The target was an Rrf2 family transcriptional regulator from Ignavibacteriota.

Target sequence: MASFFSKKCEYGLQAVIYLASKQENRLCSAKEISEELNIPKEFISKILQDLTDKGIIFSRKGRDGGFKLAINADEIKLIDIIKAVDGLDIFKRCILGFHNCKNFKKCFLQDEWQNILNQTYNMLSNETVGNFRERIYHT

Starting nanobody, numbered sequentially along the chain: DVQLQESGGGLVQAGGSLRLSCAASGSISDLDAVGWWRQAPGKEREFVARISRDGSIYLADSVKGRFTISIDSAENTLALQMNRLKPEDTAVYYCFAVSDNSYWGQGTQVTVSS

Backbone model:
Amino acid sequence: MASFFSKKCEYGLQAVIYLASKQENRLCSAKEISEELNIPKEFISKILQDLTDKGIIFSRKGRDGGFKLAINADEIKLIDIIKAVDGLDIFKRCILGFHNCKNFKKCFLQDEWQNILNQTYNMLSNETVGNFRERIYHT
Amino acid sequence: DVQLQESGGGLVQAGGSLRLSCAASGSISDLDAVGWWRQAPGKEREFVARISRDGSIYLADSVKGRFTISIDSAENTLALQMNRLKPEDTAVYYCFAVSDNSYWGQGTQVTVSS
Repeated sequence: MASFFSKKCEYGLQAVIYLASKQENRLCSAKEISEELNIPKEFISKILQDLTDKGIIFSRKGRDGGFKLAINADEIKLIDIIKAVDGLDIFKRCILGFHNCKNFKKCFLQDEWQNILNQTYNMLSNETVGNFRERIYHT
Repeated sequence: DVQLQESGGGLVQAGGSLRLSCAASGSISDLDAVGWWRQAPGKEREFVARISRDGSIYLADSVKGRFTISIDSAENTLALQMNRLKPEDTAVYYCFAVSDNSYWGQGTQVTVSS
């Protein structure tokens, strides 16, 4: 079954949770994150830049540089990461993938799907990165 | 711990300007970055601006060309100059610092009337 989230969004969530697992919020290079998460370095670098541009991650340039959380893990909602990487249009997506699903005036399935999307949005809005810190990585 | 205190919020008409200030308990030059976030009623918090120790400035797309972030080293304060304000800029504005942890001020209300 295809994932609900884009690969970019999935990797963004994994990267932030990985950074949250590091003691004293240490800087991690794109290379380290790529290797530990098994994500192509070029792809994860773009994701890390997007997260930096949205204020979730702090980046430092140079030999001793890297990435770390700019916000305490307990204060980062999972929805914040999804918004930063892909935006929120996924929660308005047609279940069948049509771009103009509202033209299906008799689509009972889409009404039920929208209820599921709303519940998913609410769950992600109430969950934080801190909840998953210890379960993902040990250092 | 770093303690942050905002000031300068208030009520302003659309098209107007406000300058927010943030005083820090320690030297701002020792922090990795300082900046501003905002949260409108019933909405998620939104990144506004950040200035890093190396001088790099990051601004959200929604405020580019209208807002300016700066540090006054002599006063040890962070400032946000907000010009051409819009009703959608109405929010509580939080001073924010990045170091070993993140630190937040208490917030200052900015209200832009149409």

All structures and binding effects described here came from computation, not experiment.

The first candidate carried Phe96Leu in CDR3, where the phenylalanine only grazed target Ala70. Predicted affinity was essentially unchanged, and the starting design remained the reference. Leucine made the same faint contact, suggesting that the ring contributed little.

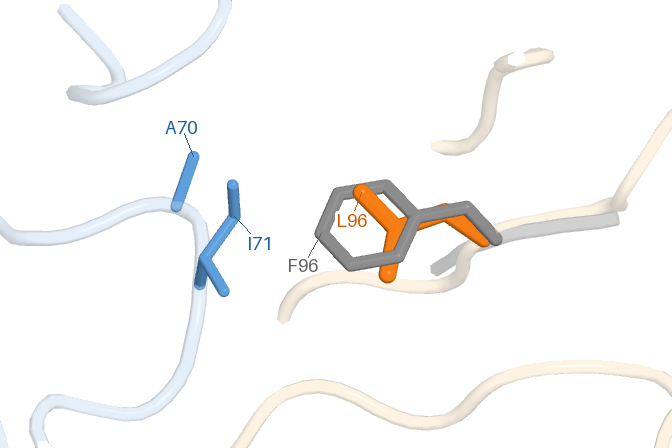
Phe96Leu near target Ala70 and Ile71, with the old side chain gray, the new one orange and target residues blue. The close-ups each come from a single predicted structure, whose polar contacts are dashed; the text goes by what most predictions agree on, which may be fewer bonds.

Ala33Ile enlarged a CDR1 residue that rested against target Phe58. Computed binding went down sharply. The nanobody could no longer be placed reliably, perhaps because isoleucine needed more room than the target's ring allowed.

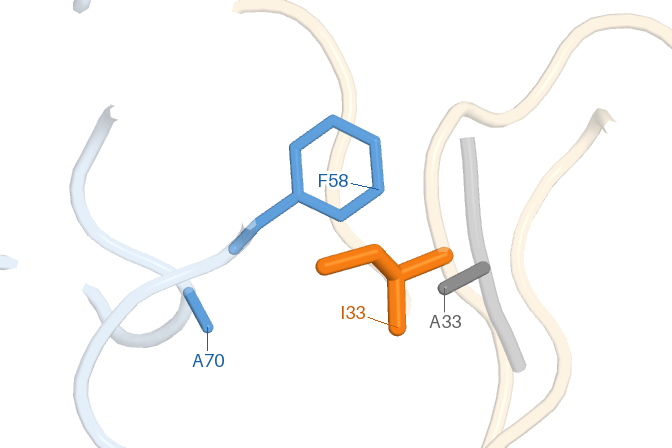
Ala33Ile with target Phe58 and Ala70.

In CDR2, Ser52Ile replaced a serine at the edge of the same target Phe58. Predicted affinity decreased greatly, and no dependable complex emerged. A branched, nonpolar side chain may have been a poor fit here, even beside an aromatic ring.

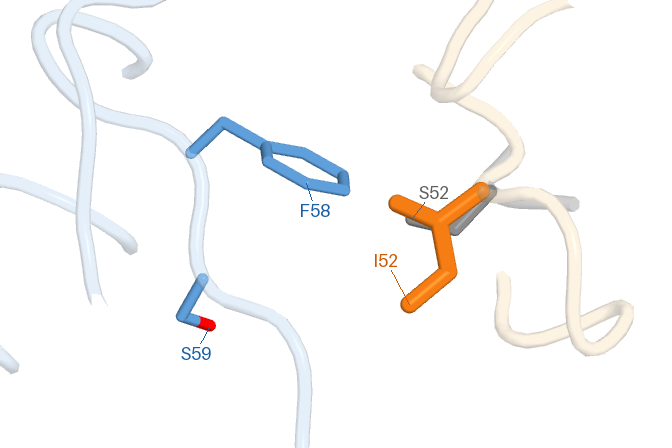
Ser52Ile near target Phe58 and Ser59.

Ala33Val made a smaller addition to the alanine lying against target Phe58. Computed binding again went far down, leaving the binding mode uncertain. Together with the isoleucine result, this suggested that position 33 had little room for branching.

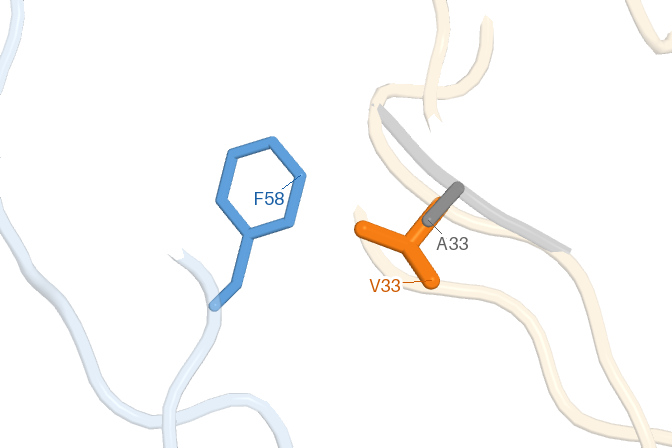
Ala33Val beside target Phe58, overlaid on the earlier design's pose.

Val98Ser changed a CDR3 residue that packed against target Phe58 and Ala70. Predicted affinity held about steady, and the replacement was not kept. Serine still touched Ala70 and hydrogen-bonded to its backbone, while binder Glu44 was no longer near the like-charged target Asp80. These changes may have offset losing the Phe58 contact and the backbone bond from binder Ser99 to target Lys68.

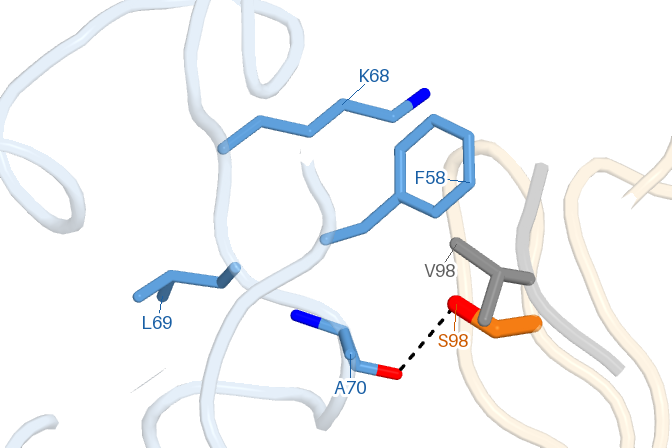
Val98Ser with target Phe58, Lys68, Leu69 and Ala70.

Next came Ser102His. This CDR3 serine lay against target Ile71 and hydrogen-bonded with target Asn72 through both side chain and backbone. Computed binding went down. Histidine bonded instead to target Asn25 and the Leu69 backbone, and packed along Ala70, Ile71 and Asn72. Binder Asp61 gained a salt bridge to target Lys54, but framework Glu44 and Arg45 lost hydrogen bonds to target Tyr121 and Glu75. The new contacts apparently could not make up for the serine's close polar fit.

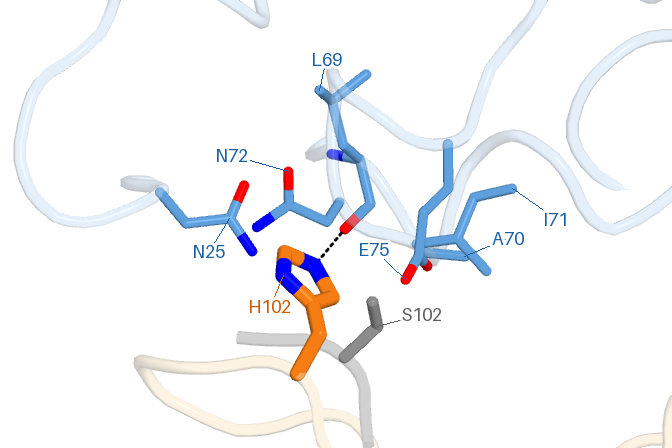
Ser102His with target Asn25, Leu69, Ala70, Ile71, Asn72 and Glu75.

Asn101Phe put an aromatic ring on a CDR3 residue that merely brushed target Asn72. The decrease in predicted affinity was large. No convincing arrangement of the two proteins was found, which the asparagine's slight contact did not explain.

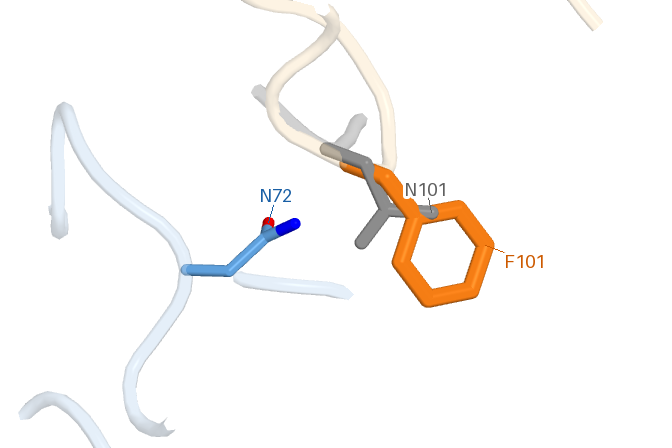
Asn101Phe near target Asn72.

Arg50Ser shortened a CDR2 side chain that hydrogen-bonded to the backbone of target Thr52. Computed binding went down. Serine made no lasting contact, probably for lack of reach. Binder Ser56 picked up a hydrogen bond to target Lys61, while binder Glu44 lost its bond to target Tyr121.

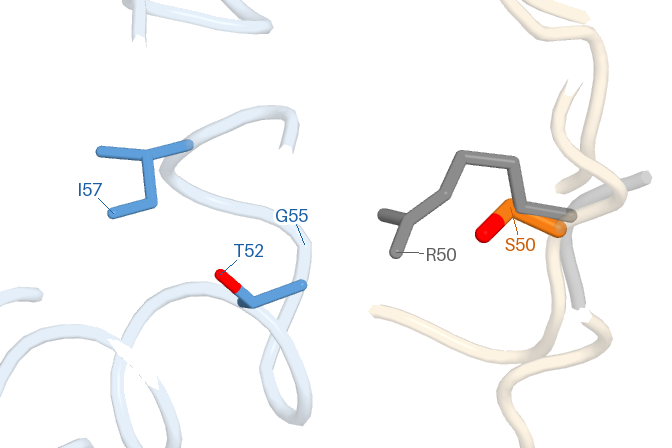
Arg50Ser with target Thr52, Gly55 and Ile57.

Tyr58Phe removed the hydroxyl from a binder CDR2 residue in loose contact with target Thr52, Asp53 and Ser59. Predicted affinity increased, and this candidate became the reference. The ring now packed against Asp53. Without a hydroxyl to accommodate, it may have settled more easily against the target helix.

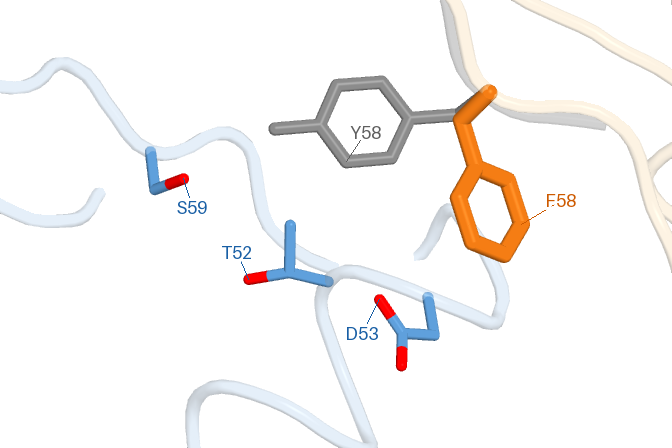
Binder Tyr58Phe with target Thr52, Asp53 and Ser59.

The next candidate combined Arg50Tyr, Ser52Asp, Phe58Met and Val98Leu. In the reference, Arg50 bonded to the target Thr52 backbone, Ser52 skimmed target Phe58, binder Phe58 leaned on target Asp53, and Val98 touched target Phe58 and Ala70. Computed binding went down steeply. Tyr50, Asp52 and Leu98 all packed on target Phe58, with Leu98 also touching Lys68 and Ala70, but Met58 hardly reached the helix. Binder Arg45 lost its links to target Glu75 and Asp80, and Glu44 its bond to Tyr121. The lost polar contacts may have outweighed the added packing, though no single replacement could be blamed.

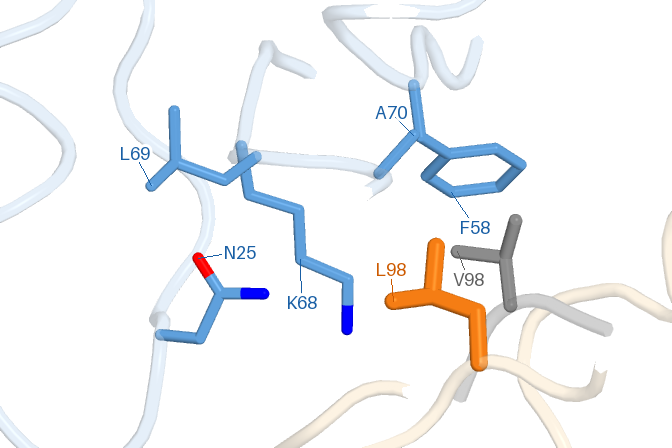
Val98Leu with target Asn25, Phe58, Lys68, Leu69 and Ala70.

Phe58Ala, Phe96Leu, Asn101Leu and Ser102Arg were then made together. Binder Phe58 had packed on target Asp53, Phe96 had no stable partner, Asn101 grazed target Asn72, and Ser102 engaged target Ile71 and Asn72. Predicted affinity decreased sharply, with no trustworthy placement of the nanobody. Removing the ring at 58 and the serine at 102 were both plausible causes.

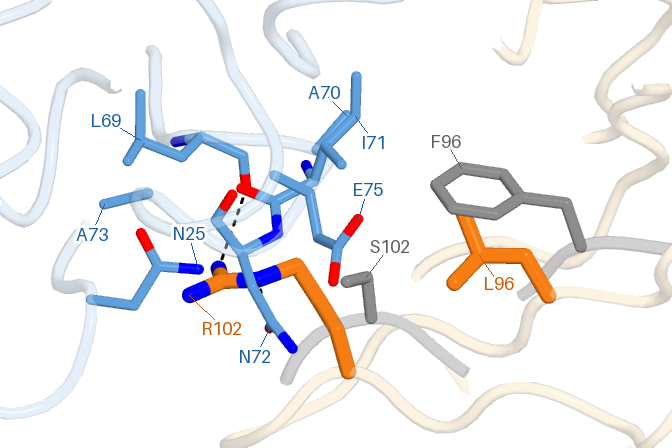
Ser102Arg and Phe96Leu near target Asn25, Leu69 to Ala73, and Glu75.

Another candidate joined Asp32Ser, Arg50Leu, Phe96Met and Val98Tyr. Asp32 in CDR1 had packed on target Phe58 and formed salt bridges with target Arg60 and Lys68. Arg50 had bonded to target Thr52, Val98 had touched target Phe58 and Ala70, and Phe96 had no steady contact. Computed binding went far down, and the complex was poorly defined. Losing the charges at 32 and 50 could have contributed, as could tyrosine's bulk.

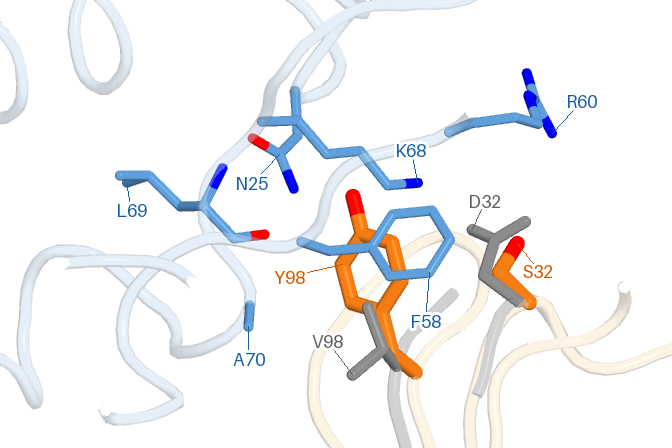
Val98Tyr and Asp32Ser near target Phe58, Arg60, Lys68 and Ala70, overlaid on the earlier design's pose.

Asp32Thr changed only the aspartate that met target Phe58, Arg60 and Lys68. A large decrease in predicted affinity followed, again without a reliable binding mode. Neutral threonine cannot form salt bridges, so the result pointed to the negative charge as an anchor for these basic residues.

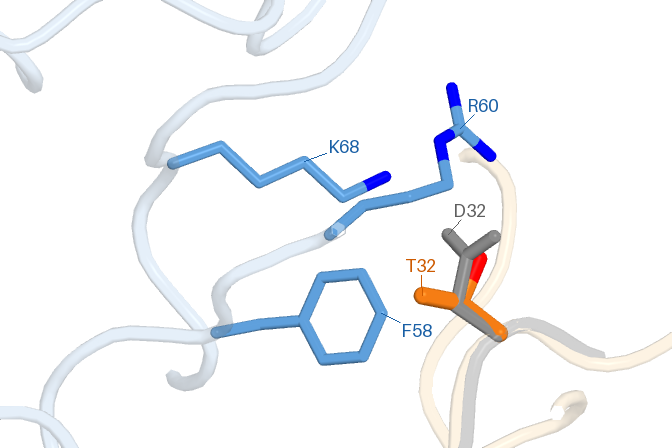
Asp32Thr with target Phe58, Arg60 and Lys68, overlaid on the earlier design's pose.

Asp100Leu altered a CDR3 residue only marginally in touch with target Glu24, Asn25 and Lys68. Computed binding stayed about level, and the reference was retained. Leucine packed against Glu24, but nonpolar contact with this polar loop seemed to add little.

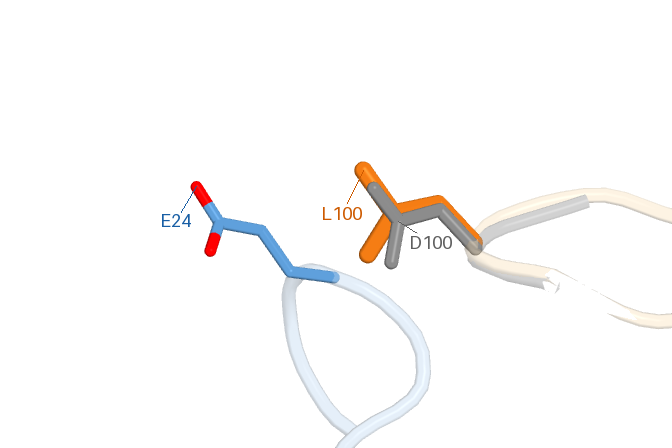
Asp100Leu beside target Glu24.

Phe58Tyr, Phe96Ile, Ser99Arg and Asp100Phe came as a set. Binder Phe58 had rested on target Asp53, Phe96 lacked a steady partner, Ser99 bonded through its backbone to target Lys68, and Asp100 skirted target Glu24, Asn25 and Lys68. Predicted affinity decreased greatly. Tyr58 packed on target Thr52 and bonded to Ser59, Ile96 grazed Ala70, Arg99 kept the backbone bond, and Phe100 lay against Asn25. Binder Glu44 gained a salt bridge to target Lys77, while Val98 lost touch with target Phe58. Restoring the tyrosine undid an earlier gain, but the contacts did not account for so large a drop.

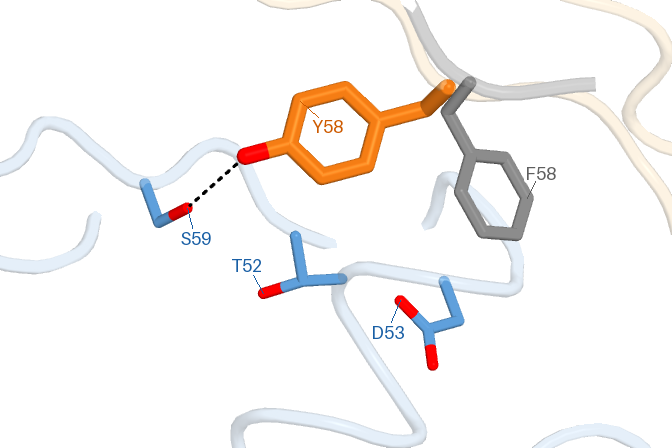
Binder Phe58Tyr with target Thr52, Asp53 and Ser59.

Ser52Asp, Phe96Ile, Ser99Lys and Asp100Gln were tried together. Ser52 had skimmed target Phe58, Phe96 had no consistent contact, Ser99 held the backbone bond to target Lys68, and Asp100 lay loosely by target Glu24, Asn25 and Lys68. Computed binding went up, making this the new reference.

Asp52 packed on target Phe58, Ile96 brushed Ala70 and Ile71, and Lys99 preserved the backbone bond. Gln100 packed on target Glu24 and bonded through its backbone to Asn25. Elsewhere, binder Arg45 added packing on target Glu75, Arg50 now bonded to the target Ile57 backbone, and binder Phe58 shifted from target Asp53 to Thr52, while Val98 left target Phe58. A neutral, polar glutamine may have suited the Glu24 loop, but the gain could be credited only to the set, especially as Asp52 and Ile96 had each appeared in a candidate that fared much worse.

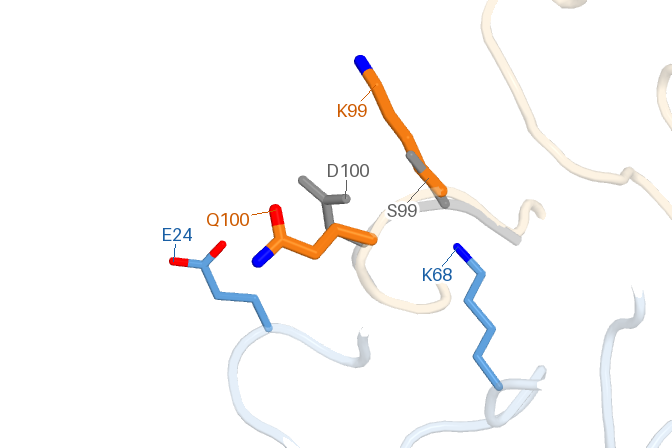
Asp100Gln and Ser99Lys with target Glu24 and Lys68.

Arg50Asn, Phe58Trp, Val98Leu and Ser102Tyr were applied to this reference. These binder residues had contacted, respectively, the target's Ile57 backbone, Thr52, Ala70, and Ile71 with Asn72. Predicted affinity decreased steeply, and no credible complex was obtained. Shortening residue 50 and enlarging residue 102 echoed earlier losses, although their separate effects were unresolved.

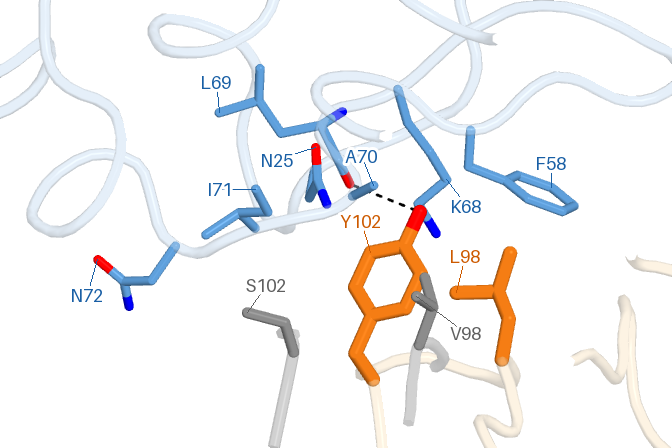
Ser102Tyr and Val98Leu with target Asn25, Phe58 and Lys68 to Asn72.

The best design overall carried Ser52Asp, Tyr58Phe, Phe96Ile, Ser99Lys and Asp100Gln. Its computed binding was up from the start, with moderate confidence in the modelled interface.

Final sequence: DVQLQESGGGLVQAGGSLRLSCAASGSISDLDAVGWWRQAPGKEREFVARIDRDGSIFLADSVKGRFTISIDSAENTLALQMNRLKPEDTAVYYCIAVKQNSYWGQGTQVTVSS

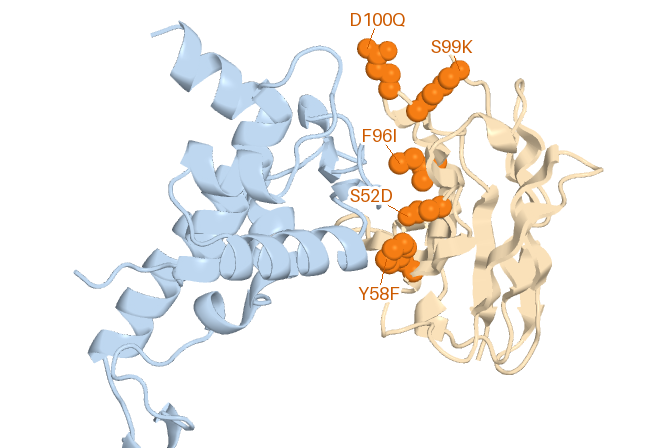
The final complex, with the target pale blue, the binder pale orange and side chains that differ from the start as orange spheres.

For this target, the predictions favored an acidic binder residue at 32 to pair with target Arg60 and Lys68, a small alanine at 33 against target Phe58, and serine at 102 to hydrogen-bond with target Asn72. They also favored a long arginine at 50 to reach the target backbone, and phenylalanine over tyrosine at 58 beside target Thr52 and Asp53. The framework supplied further contacts, though it was never varied: Trp37, Phe47 and Trp104 covered target Lys54, Gly55 and Ile71, while Glu44 and Arg45 met target Lys77 and Glu75.

Binder positions 96, 98 and 100 each tolerated a single replacement, and Asp52, Ile96, Lys99 and Gln100 were favored as a group. The predictions argued against neutralizing position 32, shortening 50, or introducing branched side chains at 33, isoleucine at 52, phenylalanine at 101 or bulk at 102. Extra packing alone was no guarantee of higher predicted affinity, particularly when established polar contacts were lost.